How does a small helical protein grip a surface that mixes greasy patches with charged side chains? The target, a CheW-like domain-containing protein from Novibacillus thermophilus, offers leucine, valine, methionine and proline for burial, with arginines and acidic residues close by. A binder has to accommodate both kinds of chemistry.

Target sequence: MNCMRELTCAVFRLSEDDYALNIEHITEITKPGAFNVLPEMPPYMLGLFRFRHRVVPLIDLKARLGLAERARPSRETGERIIVVNDDGRWIGFKVDAVHDIADVPVTQAVELKKGFRDLNEVIDGVYTVDDRYVVLLKFQAVVDPDQSIDLSNWKEAVGV

Starting binder, 68 residues: MDEEAREIRKTIEEFPGAEWWYVAMAGLFYFRENGLMDSEVAREVAERARAKAGSPEQRELLERFLRQ

In silico complex, binder last:
């Protein structure tokens, strides 16, 4: 039975690869405004920004996921902030681009090679969506400050 | 304005544990960049950040900030 479970996700780019987050956690996707780069913070912390009359912490998601050594205030044309809601607290994730909203077939994960089990602590899985690999993130791991994350090896885990 | 400073304190208080300290520091930099460092709230946040600094690196960052 292959039509059971699809999860509606935002699909976005970090560097050259696609990632997804369950849309249930997303309040809005917006363009980056002005924000201040903060020296000597955690590598992934960019600062605070205003959103809907609130002040929201801004995180460089590429750095948070171990895909870069530290947050960078790069200004690519397609950059977006994905504003998420973690049980009432709002957090902004800066990403390189947002592609679309797509249904991810969560019962059809690409098999991970043995020895990469630790990835399951921070990703739901790797899926094929429109002939592209998409890494579905576990929201709770991404927002947990005590969770260490390094996704730099996920392609090896699926043999690409 | 003091209202904005109180909003930032509220945001900071939404983050538990060790993350509180980093969000508080982000708030202090925001206070300085936006002319809010004279507020009572900014001073309260700075005092709490000093008390809760858990490493030499955290203490050094805060003290460098405060000397500015």
């Amino acid at each position: 039975m292959n039509c059971m479970r699809e999860l509606t996700c935002a699909v976005f780019r970090l560097s050259e690869d696609d990632y997804a987050l369950n849309i249930e956690h997303i309040t809005e996707i917006t363009k980056p405004g002005a924000f201040n780069v903060l020296p000597e913070m955690p590598p992934y912390m960019l600062g605070l920004f205003r959103f809907r009359h609130r002040v929201v912490p801004l995180i460089d998601l590429k750095a948070r996921l171990g895909l870069a050594e530290r947050a960078r205030p790069s200004r690519e044309t397609g950059e977006r902030i994905i504003v998420v809601n973690d049980d009432g607290r709002w957090i902004g994730f800066k990403v390189d681009a947002v592609h679309d909203i797509a249904d991810v077939p969560v019962t059809q994960a690409v098999e991970l090679k043995k020895g990469f089990r630790d990835l399951n602590e921070v990703i739901d899985g790797v899926y094929t969506v429109d002939d592209r690999y998409v890494v579905l993130l576990k929201f709770q791991a991404v927002v947990d400050p005590d969770q260490s994350i390094d996704l730099s090896n996920w392609k090896e885990a699926v043999g690409v | 304005m003091d209202e904005e400073a109180r909003e930032i304190r509220k945001t900071i208080e939404e983050f538990p544990g060790a993350e509180w300290w980093y969000v508080a520091m982000a708030g202090l930099f925001y206070f300085r960049e936006n002319g809010l460092m004279d507020s009572e709230v900014a001073r309260e946040v700075a005092e709490r950040a000093r008390a809760k600094a858990g490493s030499p690196e955290q203490r050094e960052l805060l003290e460098r900030f405060l000397r500015q």

All structures and outcomes here are computed, so each shift in binding is a prediction and not a measurement. Every round makes one change to the binder and compares it with the running best.

Q: The binder's Tyr30, in helix 2, rests against the target's Leu48. What does Tyr30Phe do?

A: It is predicted to strengthen binding and becomes the running best. Phe30 touches the target's Leu48, Arg50 and Val55, and the binder's Asn34 gains a hydrogen bond to Arg50, although Glu7 loses its salt bridge there and a hydrogen bond to the Arg54 backbone. Without the hydroxyl, the ring probably settles more easily among nonpolar atoms.

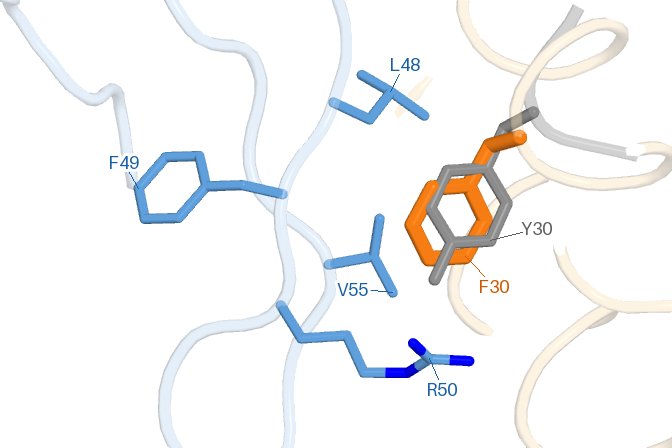
Tyr30Phe near Leu48, Arg50 and Val55, with the old side chain gray, the new one orange and target residues blue. Here and below, any dashes link polar atoms that lie close in one sampled model; the text counts only contacts that most of the models share.

Q: In helix 1, Glu14 lies against the target's Arg89. What happens when Glu14Gln removes its charge?

A: The change is predicted to be neutral, and Glu14 stays. Glutamine keeps the contact, which may depend more on shape than on charge.

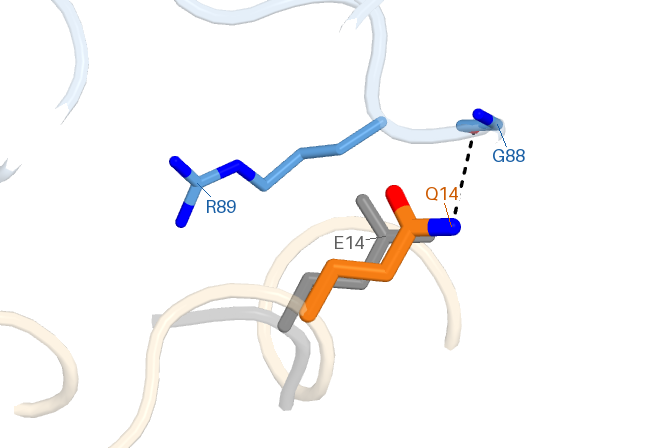
Glu14Gln beside the target's Gly88 and Arg89.

Q: From the loop after helix 1, Phe15 meets the target's Pro57, Arg89 and Ile91. How does Phe15Val fare?

A: This variant is expected to be a much weaker binder, so Phe15 remains. No reliable bound arrangement emerges, but valine is plausibly too short to span the patch that the ring covers.

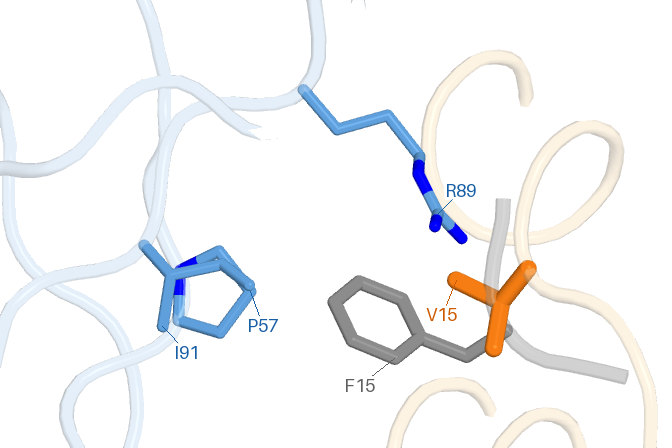
Phe15Val with the target's Pro57, Arg89 and Ile91.

Q: Glu33, in helix 2, forms a hydrogen bond with the target's Asn36. What about Glu33Asp?

A: Predicted binding is essentially unchanged, and the change is not kept. The shorter aspartate only grazes Asn36, suggesting that the hydrogen bond is dispensable.

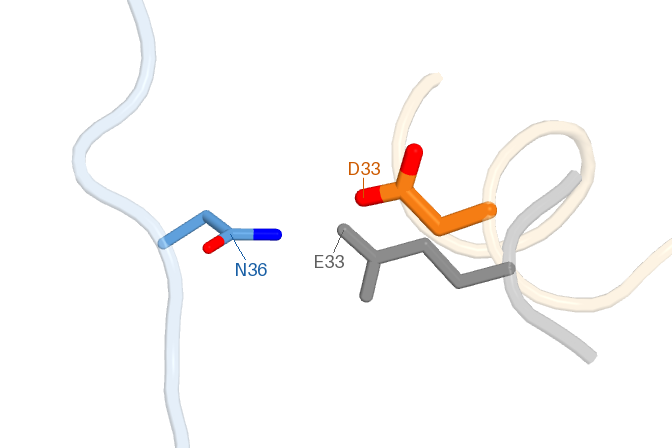
Glu33Asp next to the target's Asn36.

Q: Phe30 contacts the target's Leu48, Arg50 and Val55. What follows from Phe30Leu?

A: Leucine is predicted to impair binding and is dropped. Its placement on the target is uncertain, so we can only infer that a branched chain fills this space less well than a flat ring.

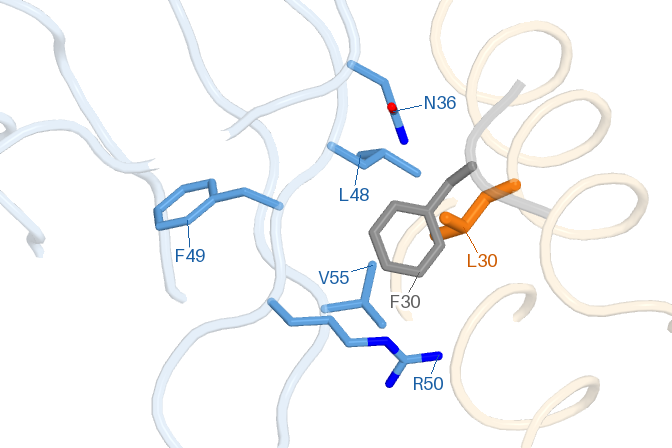
Phe30Leu among the target's Asn36, Leu48, Arg50 and Val55.

Q: Ile8, in helix 1, leans on the target's Val55. What does Ile8Val bring?

A: It is predicted to improve binding greatly and joins the running best. Valine still touches Val55, so the contacts do not explain the gain. Perhaps one carbon fewer lets the helix seat more comfortably.

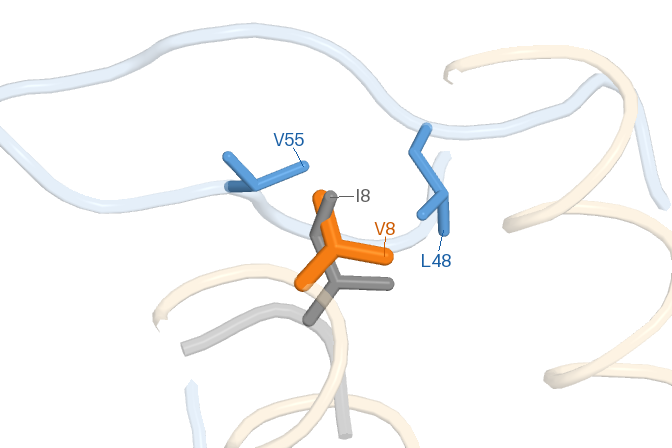
Ile8Val facing the target's Leu48 and Val55.

Q: Phe29, in helix 2, sits against the target's Leu38. What is the effect of Phe29Tyr?

A: The prediction is neutral, and Phe29 stays. Tyrosine touches both Leu38 and Pro39 of the target, and there appears to be room for its hydroxyl, without any reward.

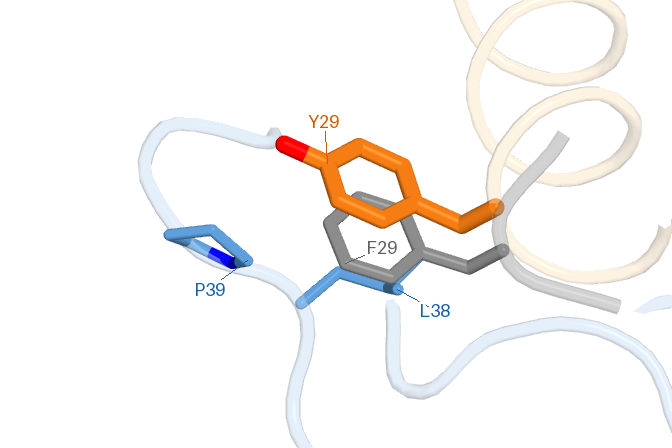
Phe29Tyr alongside the target's Leu38 and Pro39.

Q: Val8 touches the target's Val55. What happens with Val8Trp?

A: Tryptophan is predicted to be strongly deleterious and is discarded. The complex cannot be modelled with confidence, though the bulky indole probably has too little room.

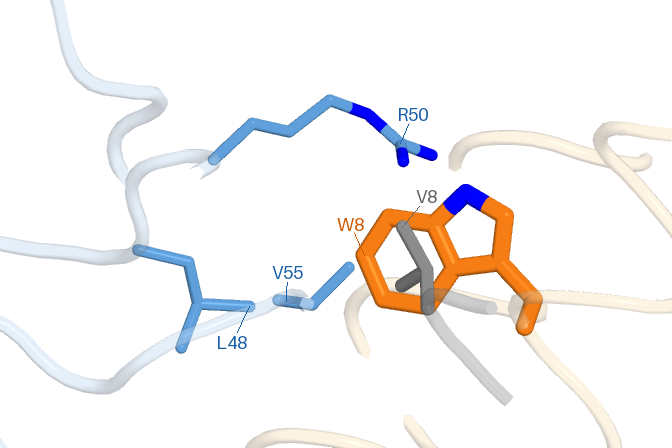
Val8Trp near the target's Leu48, Arg50 and Val55.

Q: Phe31, in helix 2, has no consistent contact with the target. What does Phe31Leu do?

A: The result is expected to be a stronger binder and becomes the running best. Leu31 makes no consistent contact either. Elsewhere, the binder's Trp20 now meets the target's Arg89 and Pro145, and Glu7 meets Arg54, while Val8 eases off Val55. The effect is presumably indirect, through the way the binder's helices fit together.

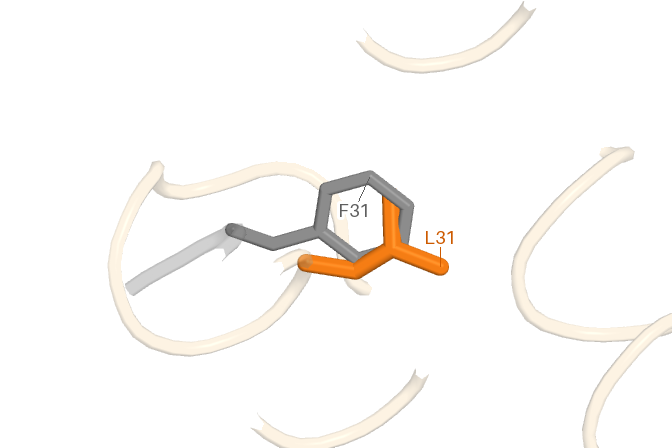
Phe31Leu, with no target residue close enough to be drawn.

Q: The loop residue Glu19 touches the target's Pro145, close to the like-charged Asp146. How does Glu19Asp compare?

A: It is predicted to weaken binding, so Glu19 stays. Aspartate keeps both the proline contact and the nearby negative charge, while the binder's Glu7 slips off the target's Arg54. A shorter chain may suit the loop less well, but the contacts leave the cause open.

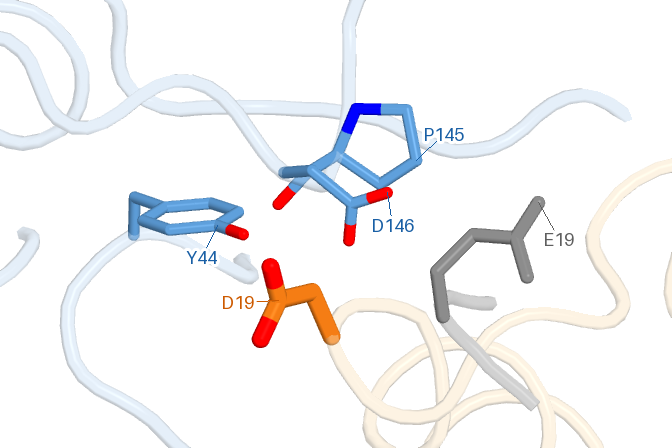
Glu19Asp with the target's Tyr44, Pro145 and Asp146.

Q: Val8 now only brushes the target's Leu48 and Val55. What comes of Val8Ile?

A: Binding is predicted to be much weaker, and Val8 remains. Isoleucine restores the contact with Val55, yet closer contact need not mean better fit. All the variants at this position are consistent with a tight limit on size.

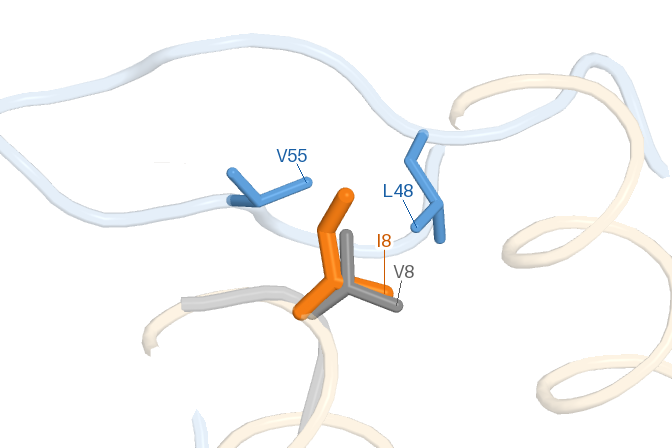
Val8Ile beside the target's Leu48 and Val55.

Q: Phe30 still lies against the target's Leu48, Arg50 and Val55. And Phe30His?

A: This change is predicted to be neutral and is not adopted. Histidine retains only the Leu48 contact, and the binder's Asn34 loses its hydrogen bond to Arg50. Taken with leucine and tyrosine, this suggests that a flat ring with no projecting hydroxyl matters more than greasiness alone.

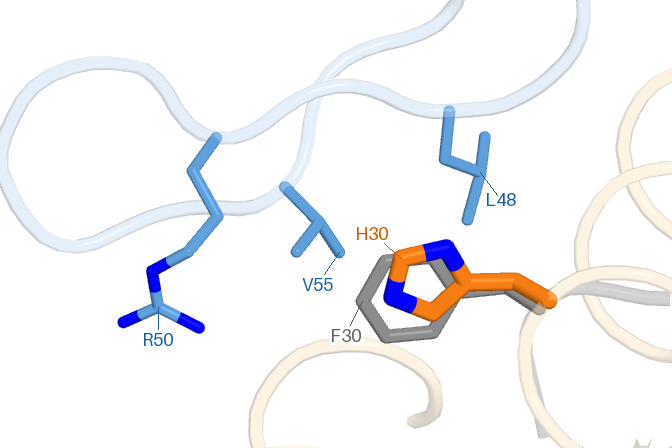
Phe30His among the target's Leu48, Arg50 and Val55.

Q: Glu33 still hydrogen-bonds to the target's Asn36. What does Glu33Val do?

A: Valine is predicted to be deleterious, so Glu33 stays. It hardly reaches Asn36, but the same is true of the tolerated aspartate. The cost more likely comes from losing a polar, acidic group, or from placing a beta-branched residue in the helix.

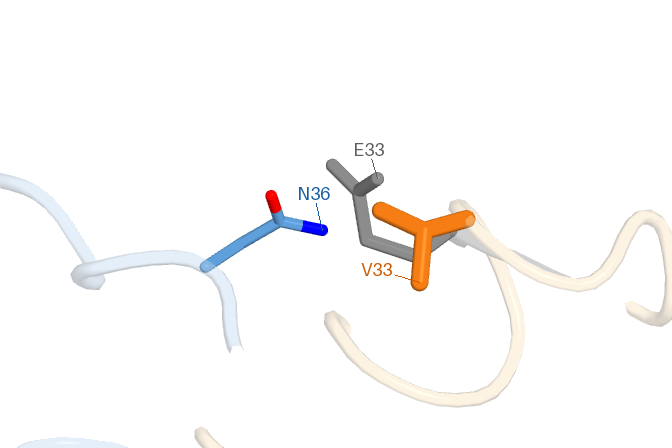
Glu33Val next to the target's Asn36.

Q: Ala26, in helix 2, nestles against the target's Gly47 and Leu48. What follows from Ala26Ile?

A: It is predicted to impair binding severely and is dropped. Isoleucine adds contacts with the target's Met41 and Met45, but the binder's Glu14 loses its salt bridge to Arg54, Glu7 leaves Arg54, and Phe15 leaves Arg89. The extra bulk probably acts as a wedge that shifts the binder, at a cost that new contacts elsewhere do not repay.

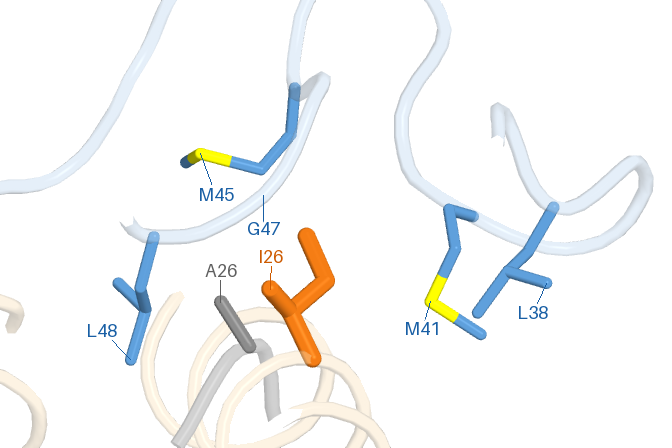
Ala26Ile with the target's Leu38, Met41, Met45, Gly47 and Leu48.

Q: The loop's Trp20 lies against the target's Arg89 and Pro145. How does Trp20Ile fare?

A: We expect a far weaker binder, and Trp20 remains. Isoleucine has no lasting contact with the target, and the binder's Val23 also loses the target's Pro57. The broad indole face, well suited to arginine and proline, seems to anchor this region.

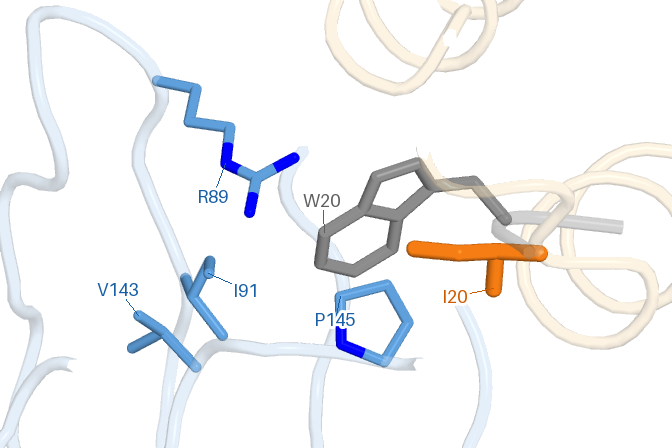
Trp20Ile near the target's Arg89, Ile91, Val143 and Pro145.

Q: Glu19 still sits by the target's Pro145 and Asp146. What about Glu19Phe?

A: Phenylalanine is predicted to weaken binding and is not kept. It reaches the target's Ile59 and Pro145, but the binder's Trp20 loses Arg89 and Pro145. The new ring may displace a more useful neighbour.

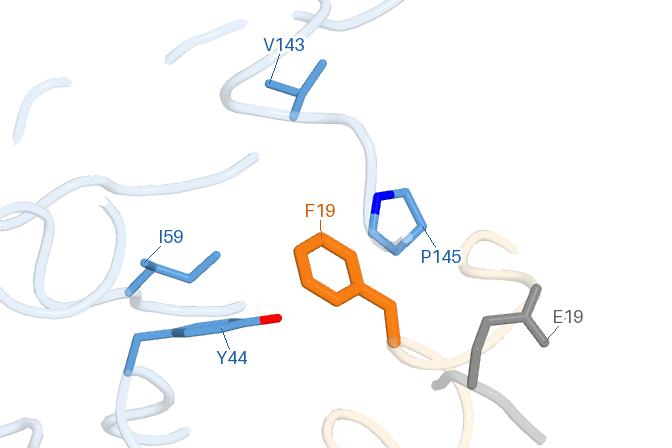
Glu19Phe, with the old binder laid onto the new pose, near the target's Tyr44, Ile59, Val143 and Pro145.

Q: Leu61, in helix 4, touches the target's Glu40. What is the effect of Leu61Tyr?

A: Predicted binding stays about level, and Leu61 is retained. Tyrosine instead contacts the target's Met41 and hydrogen-bonds to its backbone, apparently an even trade.

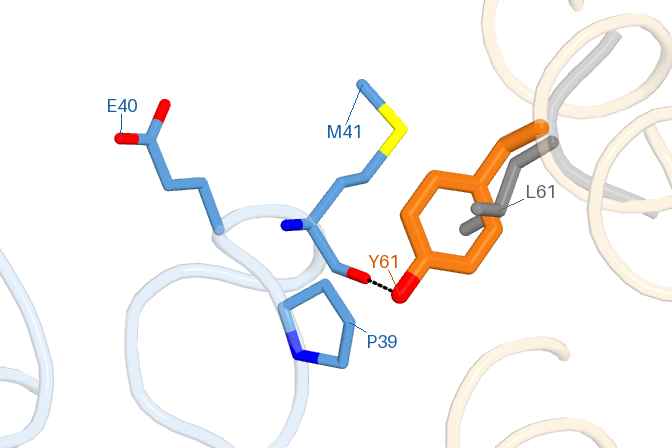
Leu61Tyr beside the target's Pro39, Glu40 and Met41.

Q: Glu7, in helix 1, rests on the target's Arg54. What does Glu7Gln do?

A: It is predicted to be beneficial and enters the running best. Glutamine lies along the target's His53, Arg54 and Val55. Since the glutamate no longer has a salt bridge here, a neutral amide probably pays less for being partly shielded from water.

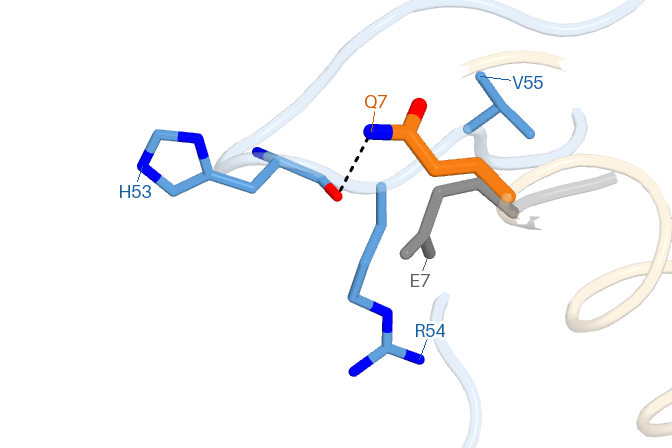
Glu7Gln along the target's His53, Arg54 and Val55.

Q: Glu19 touches the target's Pro145, with Asp146 nearby. What happens when Glu19Lys reverses its charge?

A: The variant is expected to be a weaker binder, so Glu19 stays. Lysine forms a salt bridge with the target's Asp144 and touches Pro145 and Asp146, so the contacts do not account for the loss. With aspartate and phenylalanine also disfavored, glutamate may be supporting the binder's own loop.

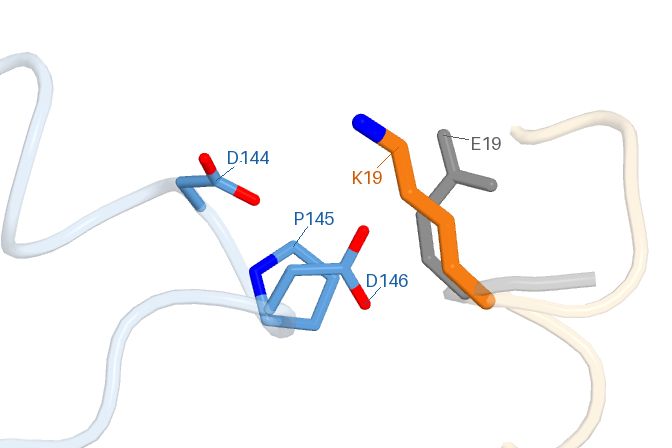
Glu19Lys with the target's Asp144, Pro145 and Asp146.

The best design overall carries Glu7Gln, Ile8Val, Tyr30Phe and Phe31Leu. It is expected to be a much stronger binder than the start, and its interface is modelled with confidence.

Final binder: MDEEARQVRKTIEEFPGAEWWYVAMAGLFFLRENGLMDSEVAREVAERARAKAGSPEQRELLERFLRQ

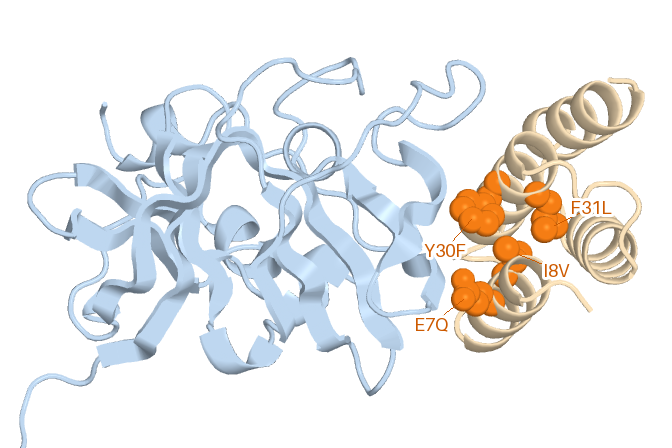
The final complex, with the target pale blue, the binder pale orange and side chains that differ from the start as orange spheres.

What, then, does this target want? The predictions favor aromatic anchors on the binder: Phe15 over the target's Pro57, Arg89 and Ile91, Trp20 against Arg89 and Pro145, and phenylalanine or histidine at position 30 by Leu48. They favor small side chains where space seems tight, with Ala26 against the target's Gly47 and Val8 near Val55. Neutral glutamine is preferred at binder position 7, and leucine at position 31, away from the interface.

Around these, the binder's Tyr22, Met25 and Phe29 cover the target's Met41, while Glu4, Glu14 and Arg64 form salt bridges with the target's Arg50, Arg54 and Glu40. Binder positions 14, 29 and 61 each tolerate the alternative tried, position 33 accepts either acid, and position 19 does best with glutamate.

The predictions argue against enlarging positions 8 or 26, replacing the aromatic anchors with branched aliphatic chains, or putting valine at 33. They also warn against trusting an added contact or salt bridge without asking how the rest of the binder fits.